The target is a LysR family transcriptional regulator from Eubacteriales, shown here as a stretch that may be only one domain: MMYNPQLDTFICVVEAGSFSKAAEELYISAPAVIKQINSLENSLNLQLFERTHRGLIITEAGKSLYQDAKYLIQYSKESLIRAQEAMNHNEEIIRVGISPMTPPEVFVELWPKIQKIYPEMKFNCKIYGELTSAY
The starting binder is a nanobody, with residues numbered in sequence along the chain: QVQLVESGGGLVQAGGSLRLSCAASGYTVIINVVGWFRQAPGKEREGVAAMYLFNGELLYADSVKGRFTISRDKGKNTVYLQMDSLKPEDTATYYCAAREIGGISRSDWQWGQGTQVTVSS

Here is the predicted structure of the unmutated complex.
């Protein structure tokens, strides 16, 4: 589910109307833009543009992808930010859900081993009952 | 918003080498591209090298191919430009720049302050 950087180039080409104008916006060469678009088309097995004597034309597949590409980029950005935040918690608190059938002694026995591996981790325990869907 | 800080510029004789560093900070953004640009007096700013962080694609200006190498330090937010076989025409202010996911225009680049590289004959 990783972001494909060639989607940015694709959107830029659509909005600029030519490979050359997109290259100016992206500060790369026009051949580099073309190579990135060809790579995207090959990886998707789609034709997104058509070259004509009057210029570059977006295909029906390209129009469809253009709408979805903007959403995909935004979703990918938000997803990666959430993952970064999860990785960078310095005050991580483990929320332990303990059911009536799981004795608390299991956690007490495990905690020293966990903390030896992850010394910055903090503990927060809740008695698990009606809280399954809350978390 | 990313903050970029260049270092490693200086004066060097033709044929010499320099290594530029770019440290990035200021989180809550996802960077797609990091690049090096340069601007000589009276000239437009031009792209020198770029690294696409998600797929590892590297791009170089024709004028620096084979002489300059962009790289990154795994585990650090630092990107380097190794400049070998330097020529007087490489004299310029060198800028580190970054573009977020979804950036599609010149205005979507975030720029460092620049570091001067001077190559004497």
């Amino acid at each position: 589910m990783m972001y494909n950087p060639q989607l940015d180039t694709f959107i830029c080409v659509v909005e600029a109307g030519s490979f050359s104008k997109a290259a100016e916006e992206l500060y790369i060469s026009a051949p580099a833009v073309i190579k990135q678009i060809n790579s995207l088309e090959n990886s998707l097995n789609l034709q997104l543009f058509e070259r004509t004597h009057r210029g570059l034309i977006i295909t029906e597949a390209g129009k469809s992808l253009y709408q979805d590409a903007k959403y995909l980029i935004q979703y990918s950005k938000e997803s990666l930010i959430r993952a970064q935040e999860a990785m960078n918690h310095n005050e991580e608190i483990i929320r332990v859900g303990i059911s009536p059938m799981t004795p608390p002694e299991v956690f007490v026995e495990l905690w020293p081993k966990i903390q030896k591996i992850y010394p910055e981790m903090k503990f927060n325990c809740k008695i698990y009952g009606e809280l399954t869907s809350a978390y | 918003q990313v903050q970029l800080v260049e270092s490693g510029g200086g004066l060097v004789q033709a044929g010499g080498s320099l290594r530029l560093s770019c440290a990035a900070s200021g989180y809550t953004v996802i960077i797609n591209v990091v690049g090096w640009f340069r601007q000589a007096p009276g000239k437009e700013r031009e792209g020198v090298a770029a690294m696409y962080l998600f797929n590892g694609e590297l791009l170089y200006a024709d004028s620096v191919k084979g002489r300059f190498t962009i790289s990154r330090d795994k585990g650090k937010n630092t990107v380097y430009l190794q400049m070998d076989s330097l020529k007087p025409e490489d004299t310029a202010t060198y800028y580190c720049a970054a573009r977020e996911i979804g950036g599609i225009s010149r205005s979507d680049w975030q720029w460092g302050q620049g570091t001067q590289v001077t190559v004497s004959s």
Every structure and every binding outcome described here is computed by a model; none has been measured.

How should we characterise the binding outcome of I104T? Ile104 sits in CDR3, the nanobody's third binding loop, and packs against Asp8, Ile11 and Cys12 on a helix of the target. The prediction is unchanged binding, so the starting design remains the current lead. Thr104 rests against the same three target residues. Threonine is smaller and more polar than isoleucine, but it probably still fills enough of this spot to serve.

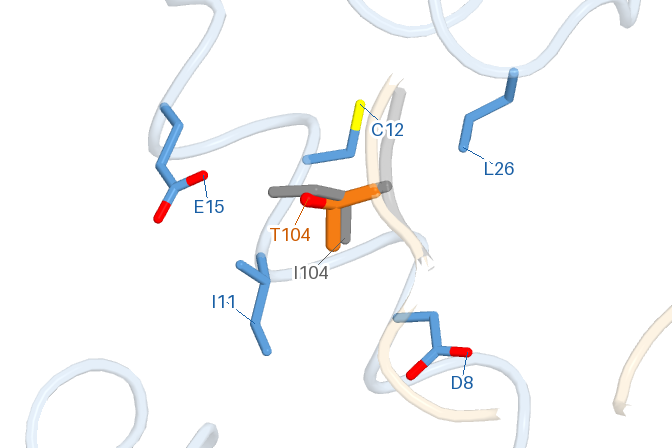
I104T in close-up, with the old side chain in gray, the new one in orange and target residues including Asp8, Ile11 and Cys12 in blue. Dashes in these pictures mark polar contacts in a single prediction; a bond that most other predictions lack is treated as absent in the text.

Now take two edits together, N55V and I101R. What is their impact on binding strength? In the current lead, Asn55 in CDR2 packs on the target's Pro5, while Ile101 in CDR3 packs on the target's Tyr3 and Lys77. Predicted binding strength falls sharply, and the lead stands. The model finds no placement it trusts for either new residue. Arg101 would bring a positive charge close to the positive Lys77, which may be part of the trouble, but the pair doesn't tell us how the blame divides.

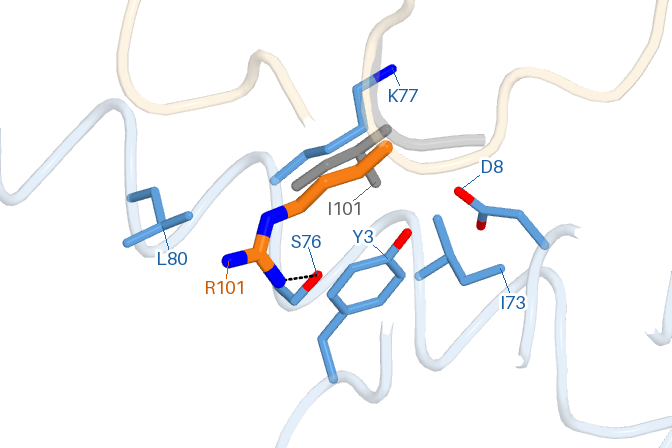
I101R in close-up, with target residues including Tyr3, Lys77 and Leu80.

Do Y52F and S105N, made together, help or hurt? Tyr52 in CDR2 hydrogen-bonds to the target's Gln36, and Ser105 in CDR3 only grazes the target's Glu25. The model says they hurt, so this design is not carried forward. Phe52 still lies against Gln36, but the hydrogen bond is gone, and Asn105 makes the same faint contact as the serine did. The missing hydrogen bond is the likelier cause, since phenylalanine has no hydroxyl, though the design doesn't isolate it.

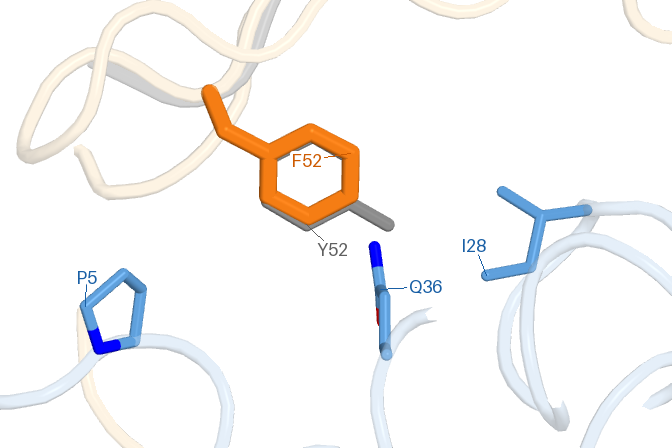
Y52F in close-up, beside the target's Pro5, Ile28 and Gln36.

Which direction does the affinity for the target move with I101L and G102P? We have met Ile101, packed on the target's Tyr3 and Lys77. Its neighbour Gly102 uses its backbone to hydrogen-bond to the target's Asp8. The predicted affinity moves downward, and a long way, so the lead is kept. Neither new residue gets a reliable position. Proline stiffens the backbone just where the backbone is doing the work, which makes it a reasonable suspect, but the leucine came with it and can't be cleared.

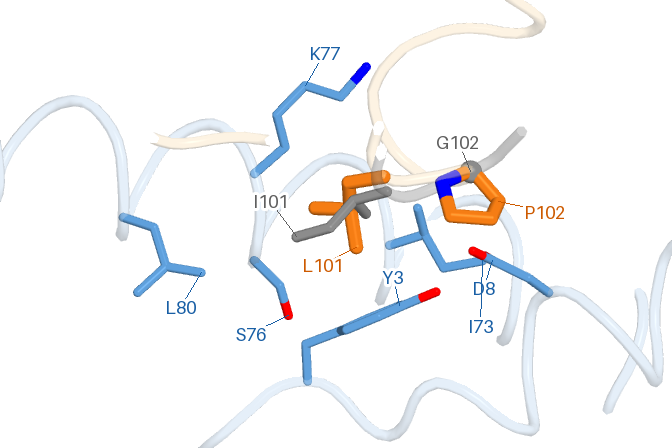
I101L and G102P laid onto the earlier design's pose, near the target's Tyr3, Asp8 and Lys77.

Is it true that V29S would leave binding to the target unaffected? Val29 is in CDR1, where it makes only slight contact with the target's Gln84. No, the model expects binding to rise, and this design becomes the current lead. The side chain of Ser29 now hydrogen-bonds to the backbone of the target's Leu80 and to Gln84, and its own backbone also bonds to Gln84. Elsewhere, the binder's Trp111 loses its packing on the target's Tyr27. A small polar side chain probably suits this polar spot better than a greasy one.

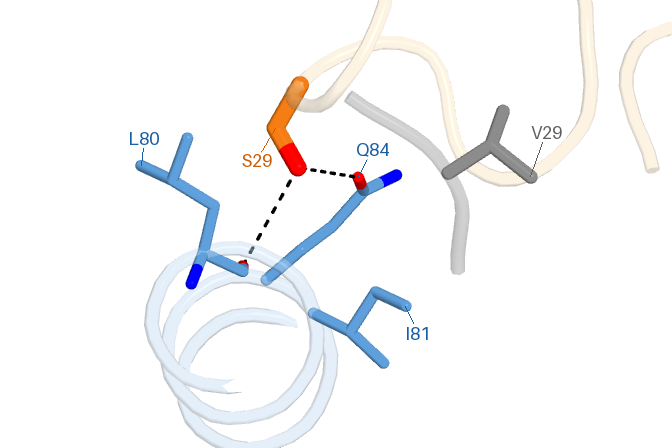
V29S in close-up, with the old binder laid onto the new pose beside the target's Leu80, Ile81 and Gln84.

Does the E100W substitution tend to improve or spoil binding? Glu100, in CDR3, forms a salt bridge with the target's Lys77, an attraction between opposite charges. In the model it seems to do neither, and the lead stays as it was. Trp100 has no charge to offer and makes only light contact with Lys77 and Asp8 of the target. Perhaps the salt bridge contributes little overall here; the contacts alone don't show what makes up for its loss.

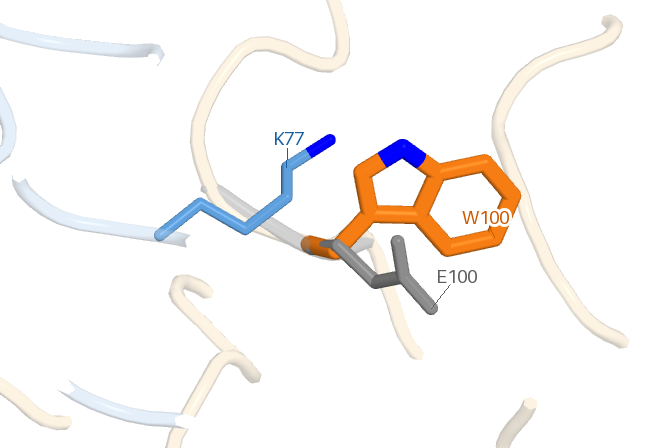
E100W in close-up, with the target's Lys77.

How should we characterise the binding outcome of G103Y? Gly103 is in CDR3 and has no side chain, and it just brushes the target's Asp8 and Leu26. The prediction is badly impaired binding, so the edit is dropped. Tyr103 has only slight contact with Asp8 and Lys77, so its large ring gains almost nothing. The contacts don't fully explain so heavy a loss, but sheer bulk in a tight place is a plausible reason.

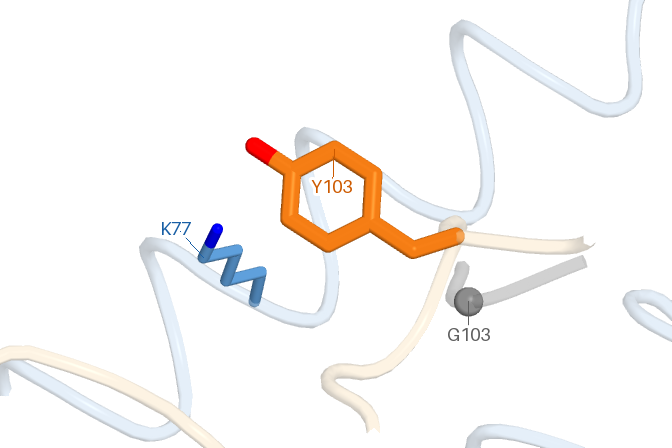
G103Y in close-up, with the target's Lys77.

What is the impact of L59N and R99L, made together, on binding strength? Leu59 in CDR2 packs on the target's Ile28 and Ala32, and Arg99 in CDR3 lightly touches the target's Asp8 and Leu26. Predicted binding strength decreases, and the lead is unchanged. Asn59 keeps only a faint contact with Ala32, and Leu99 only a faint one with Leu26. Two neighbours also suffer: Glu57 no longer packs on the target's Gln36, nor Ile104 on Asp8. A polar asparagine is probably a poor match for the greasy patch that Leu59 covered, though R99L may share the blame.

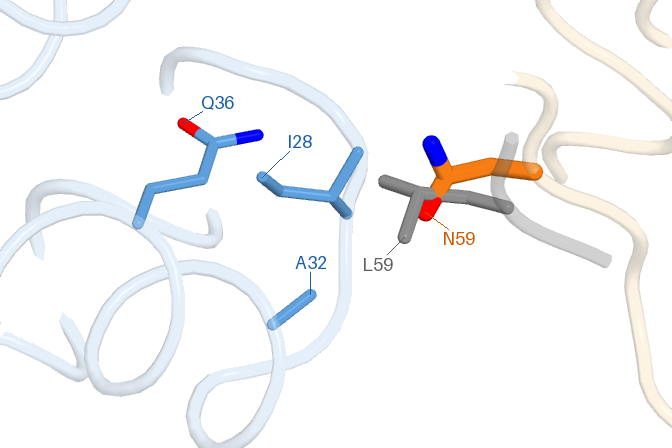
L59N in close-up, beside the target's Ile28, Ala32 and Gln36.

Does R106Y help or hurt? Arg106 is one of the busiest residues in CDR3. Its side chain hydrogen-bonds to the backbone of the target's Glu24 and to the target's Tyr27, its backbone bonds to Glu25, and it packs on both Glu25 and Tyr27. The model says the edit hurts, and severely, so Arg106 stays. No trustworthy position emerges for Tyr106. Arginine's positive charge suits a neighbourhood holding Glu24 and Glu25, and tyrosine cannot supply it, which is the likely reason.

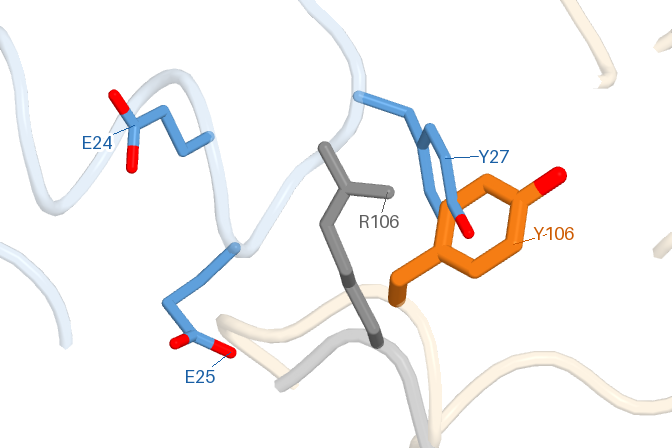
R106Y laid onto the earlier design's pose, by the target's Glu24, Glu25 and Tyr27.

Which direction does the affinity move with N32S? In the current lead, Asn32 of CDR1 packs on the target's Pro5 and hydrogen-bonds to Asp8. The predicted affinity moves upward, and the serine version takes over as the current lead. Ser32 gives up those partners and turns to the target's Tyr3, both packing on it and hydrogen-bonding to it. The binder's Trp111 also regains its packing on the target's Tyr27. The shorter polar side chain may simply fit better beside Tyr3.

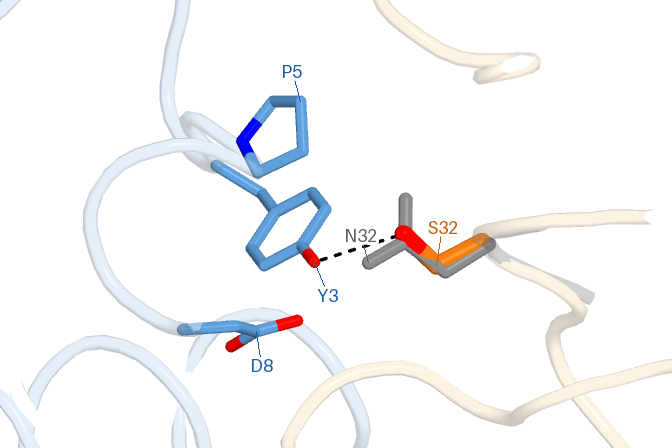
N32S in close-up, with the old binder laid onto the new pose near the target's Tyr3, Pro5 and Asp8.

Is it true that F54M and W109V together would leave binding unaffected? Phe54 in CDR2 packs on the target's Tyr3, Pro5 and Leu80, and Trp109 in CDR3 packs on the target's Tyr27. No, binding is predicted to drop, and the lead holds. Met54 keeps Tyr3 and Leu80 but loses Pro5, while Val109 still packs on Tyr27. The binder's Ser32 also stops packing on Tyr3. Losing the flat aromatic ring at position 54 is a fair guess at the cause, but the pair leaves it unproven.

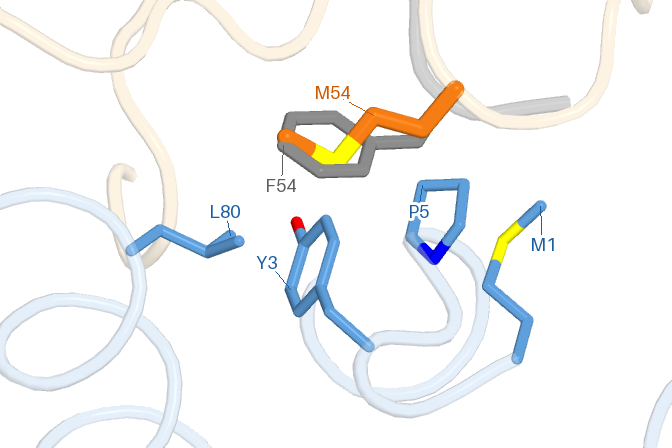
F54M in close-up, with target residues including Tyr3, Pro5 and Leu80.

Do T28I and I104T, combined, tend to improve or spoil binding? Thr28 in CDR1 scarcely meets the target's Gln84, and Ile104 packs on Asp8, Ile11 and Cys12 as before. They seem to do neither in the model, and the lead is retained. Ile28 touches Gln84 as lightly as threonine did, and Thr104 again keeps all three of its partners. Ser29 gains a hydrogen bond to Gln84 while Trp111 lets go of the target's Tyr27. With the direct contacts preserved, a level result is no surprise.

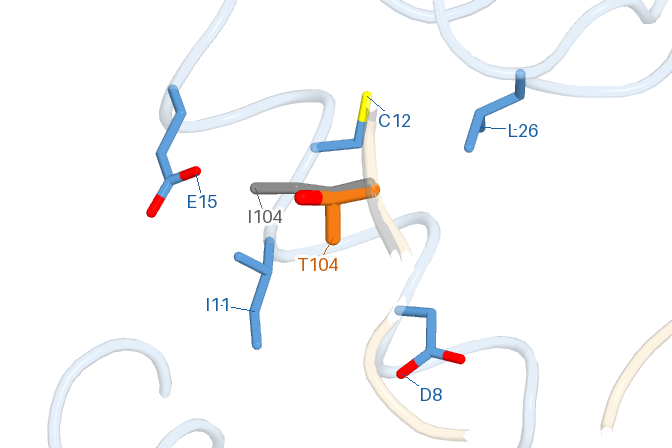
I104T in close-up, beside target residues including Asp8, Ile11 and Cys12.

How should we characterise the binding outcome of F54Y together with W109A? Phe54 still packs on the target's Tyr3, Pro5 and Leu80, and Trp109 on the target's Tyr27. The prediction is improved binding, and this design becomes the current lead. Tyr54 packs on Tyr3 alone, and Ala109 hardly reaches Tyr27, so the direct contacts actually shrink. The gains lie in CDR1: the backbone of Gly26 bonds to the target's Gln84, and the binder's own Tyr27 packs on Ile81 and hydrogen-bonds to Glu85. Ile30 and Ile104 each lose a contact. A small shift in how the binder sits could explain this, but neither edit can claim the credit.

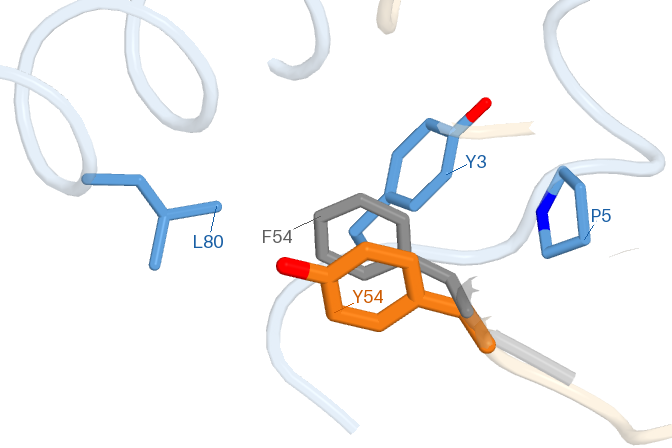
F54Y in close-up, near the target's Tyr3, Pro5 and Leu80.

What is the impact of S29H and G103L on binding strength? Ser29 hydrogen-bonds to the target's Gln84 through both backbone and side chain, and Gly103 barely meets Asp8 and Leu26. Predicted binding strength decreases greatly, so both edits are left behind. The model cannot place either residue with any assurance. Both replacements are bulkier than what they replace, and G103Y already fared very badly alone, so position 103 is a natural suspect. The histidine's share remains unknown.

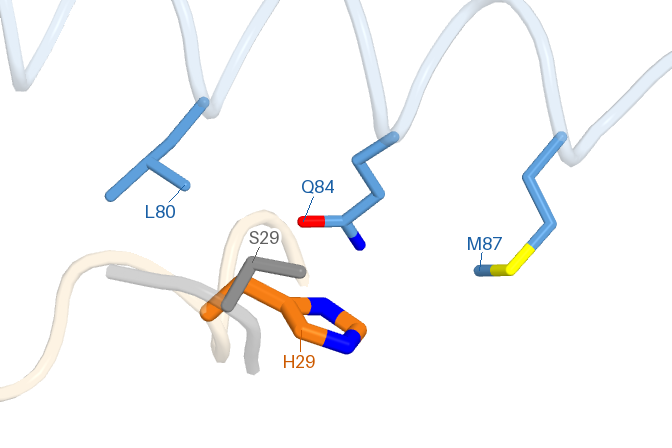
S29H in close-up, with the target's Leu80, Gln84 and Met87.

Does E57L help or hurt? Glu57, in CDR2, packs on the target's Gln36 and hydrogen-bonds to it. The model says it hurts, by a large margin, and the lead keeps its glutamate. Leu57 ends up with no dependable position. Leucine's side chain cannot form a hydrogen bond, so the polar Gln36 probably loses a partner it needs.

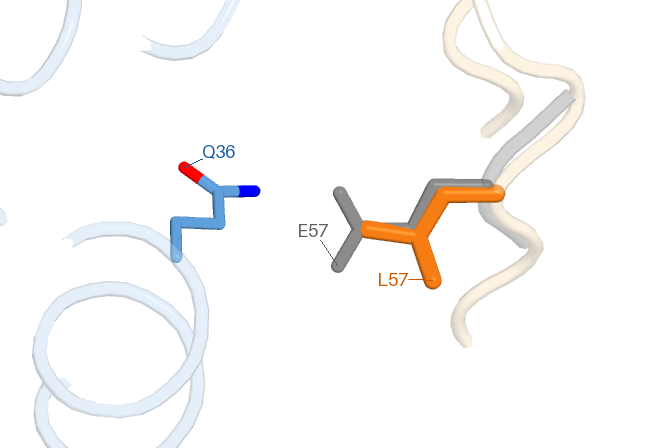
E57L laid onto the earlier design's pose, by the target's Gln36.

Which direction does the affinity move with I101Q, this time with position 101 edited alone? Ile101 packs on the target's Tyr3 and Lys77. The predicted affinity moves far downward, and the lead is unchanged. Gln101 packs on Met1 and Tyr3 of the target, but no longer on Lys77. Ile30 and Tyr54 pick up contacts with Met1, yet the CDR1 bonds to Gln84 and Glu85 made by Gly26 and the binder's Tyr27 disappear. A polar side chain is likely a poor substitute for a greasy one here.

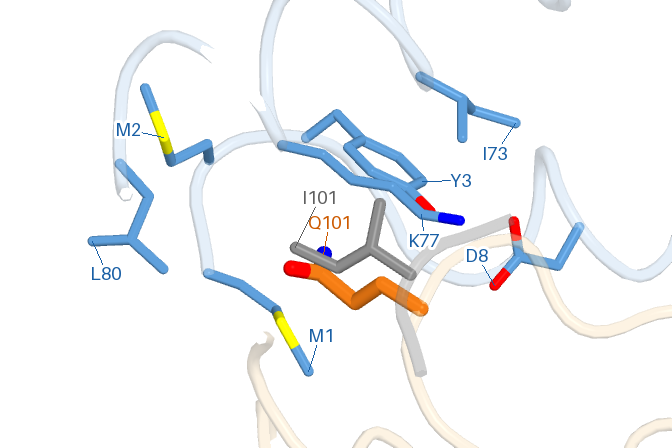
I101Q in close-up, with target residues including Met1, Tyr3 and Lys77.

The best design overall therefore carries V29S, N32S, F54Y and W109A, and is predicted to bind far better than the starting one: QVQLVESGGGLVQAGGSLRLSCAASGYTSIISVVGWFRQAPGKEREGVAAMYLYNGELLYADSVKGRFTISRDKGKNTVYLQMDSLKPEDTATYYCAAREIGGISRSDAQWGQGTQVTVSS

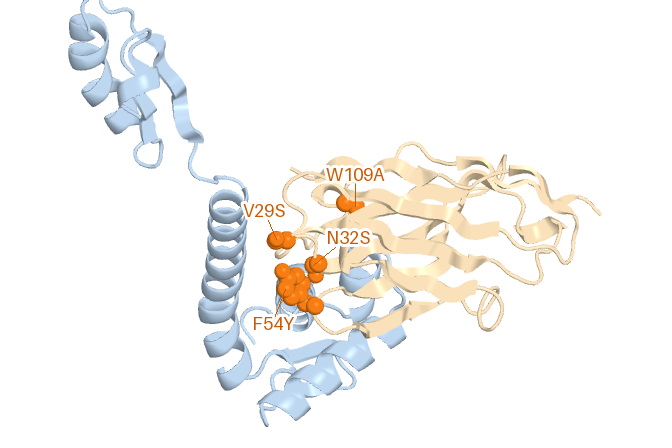
The whole final complex, with the target in pale blue, the binder in pale orange and the side chains that differ from the start as orange spheres.

So what does this target want from a binder? In CDR1, the predictions favor small polar side chains: serine at 29, to bond with the target's Leu80 backbone and Gln84, and serine at 32, to meet Tyr3. In CDR2, they favor keeping Glu57 for Gln36. Tyr52 for the same glutamine, Leu59 over Ile28 and Ala32, and an aromatic ring at 54 against Tyr3 also look worth keeping, though those three were only ever tested alongside other edits.

CDR3 is the least forgiving. Ile101 should stay: glutamine alone is predicted to be very costly, and arginine and leucine fared no better in company. Arg106 belongs beside Glu24 and Glu25. Gly103 should remain without a side chain, and Gly102 is best left alone, although proline there was never tried by itself.

Other places give more freedom. Position 104 accepts isoleucine or threonine, tryptophan can stand in for Glu100 at no predicted cost, and position 109 can shrink to alanine, at least alongside Tyr54. What the predictions warn against is bulk at 103, a greasy side chain at 57, and the loss of the positive charge at 106.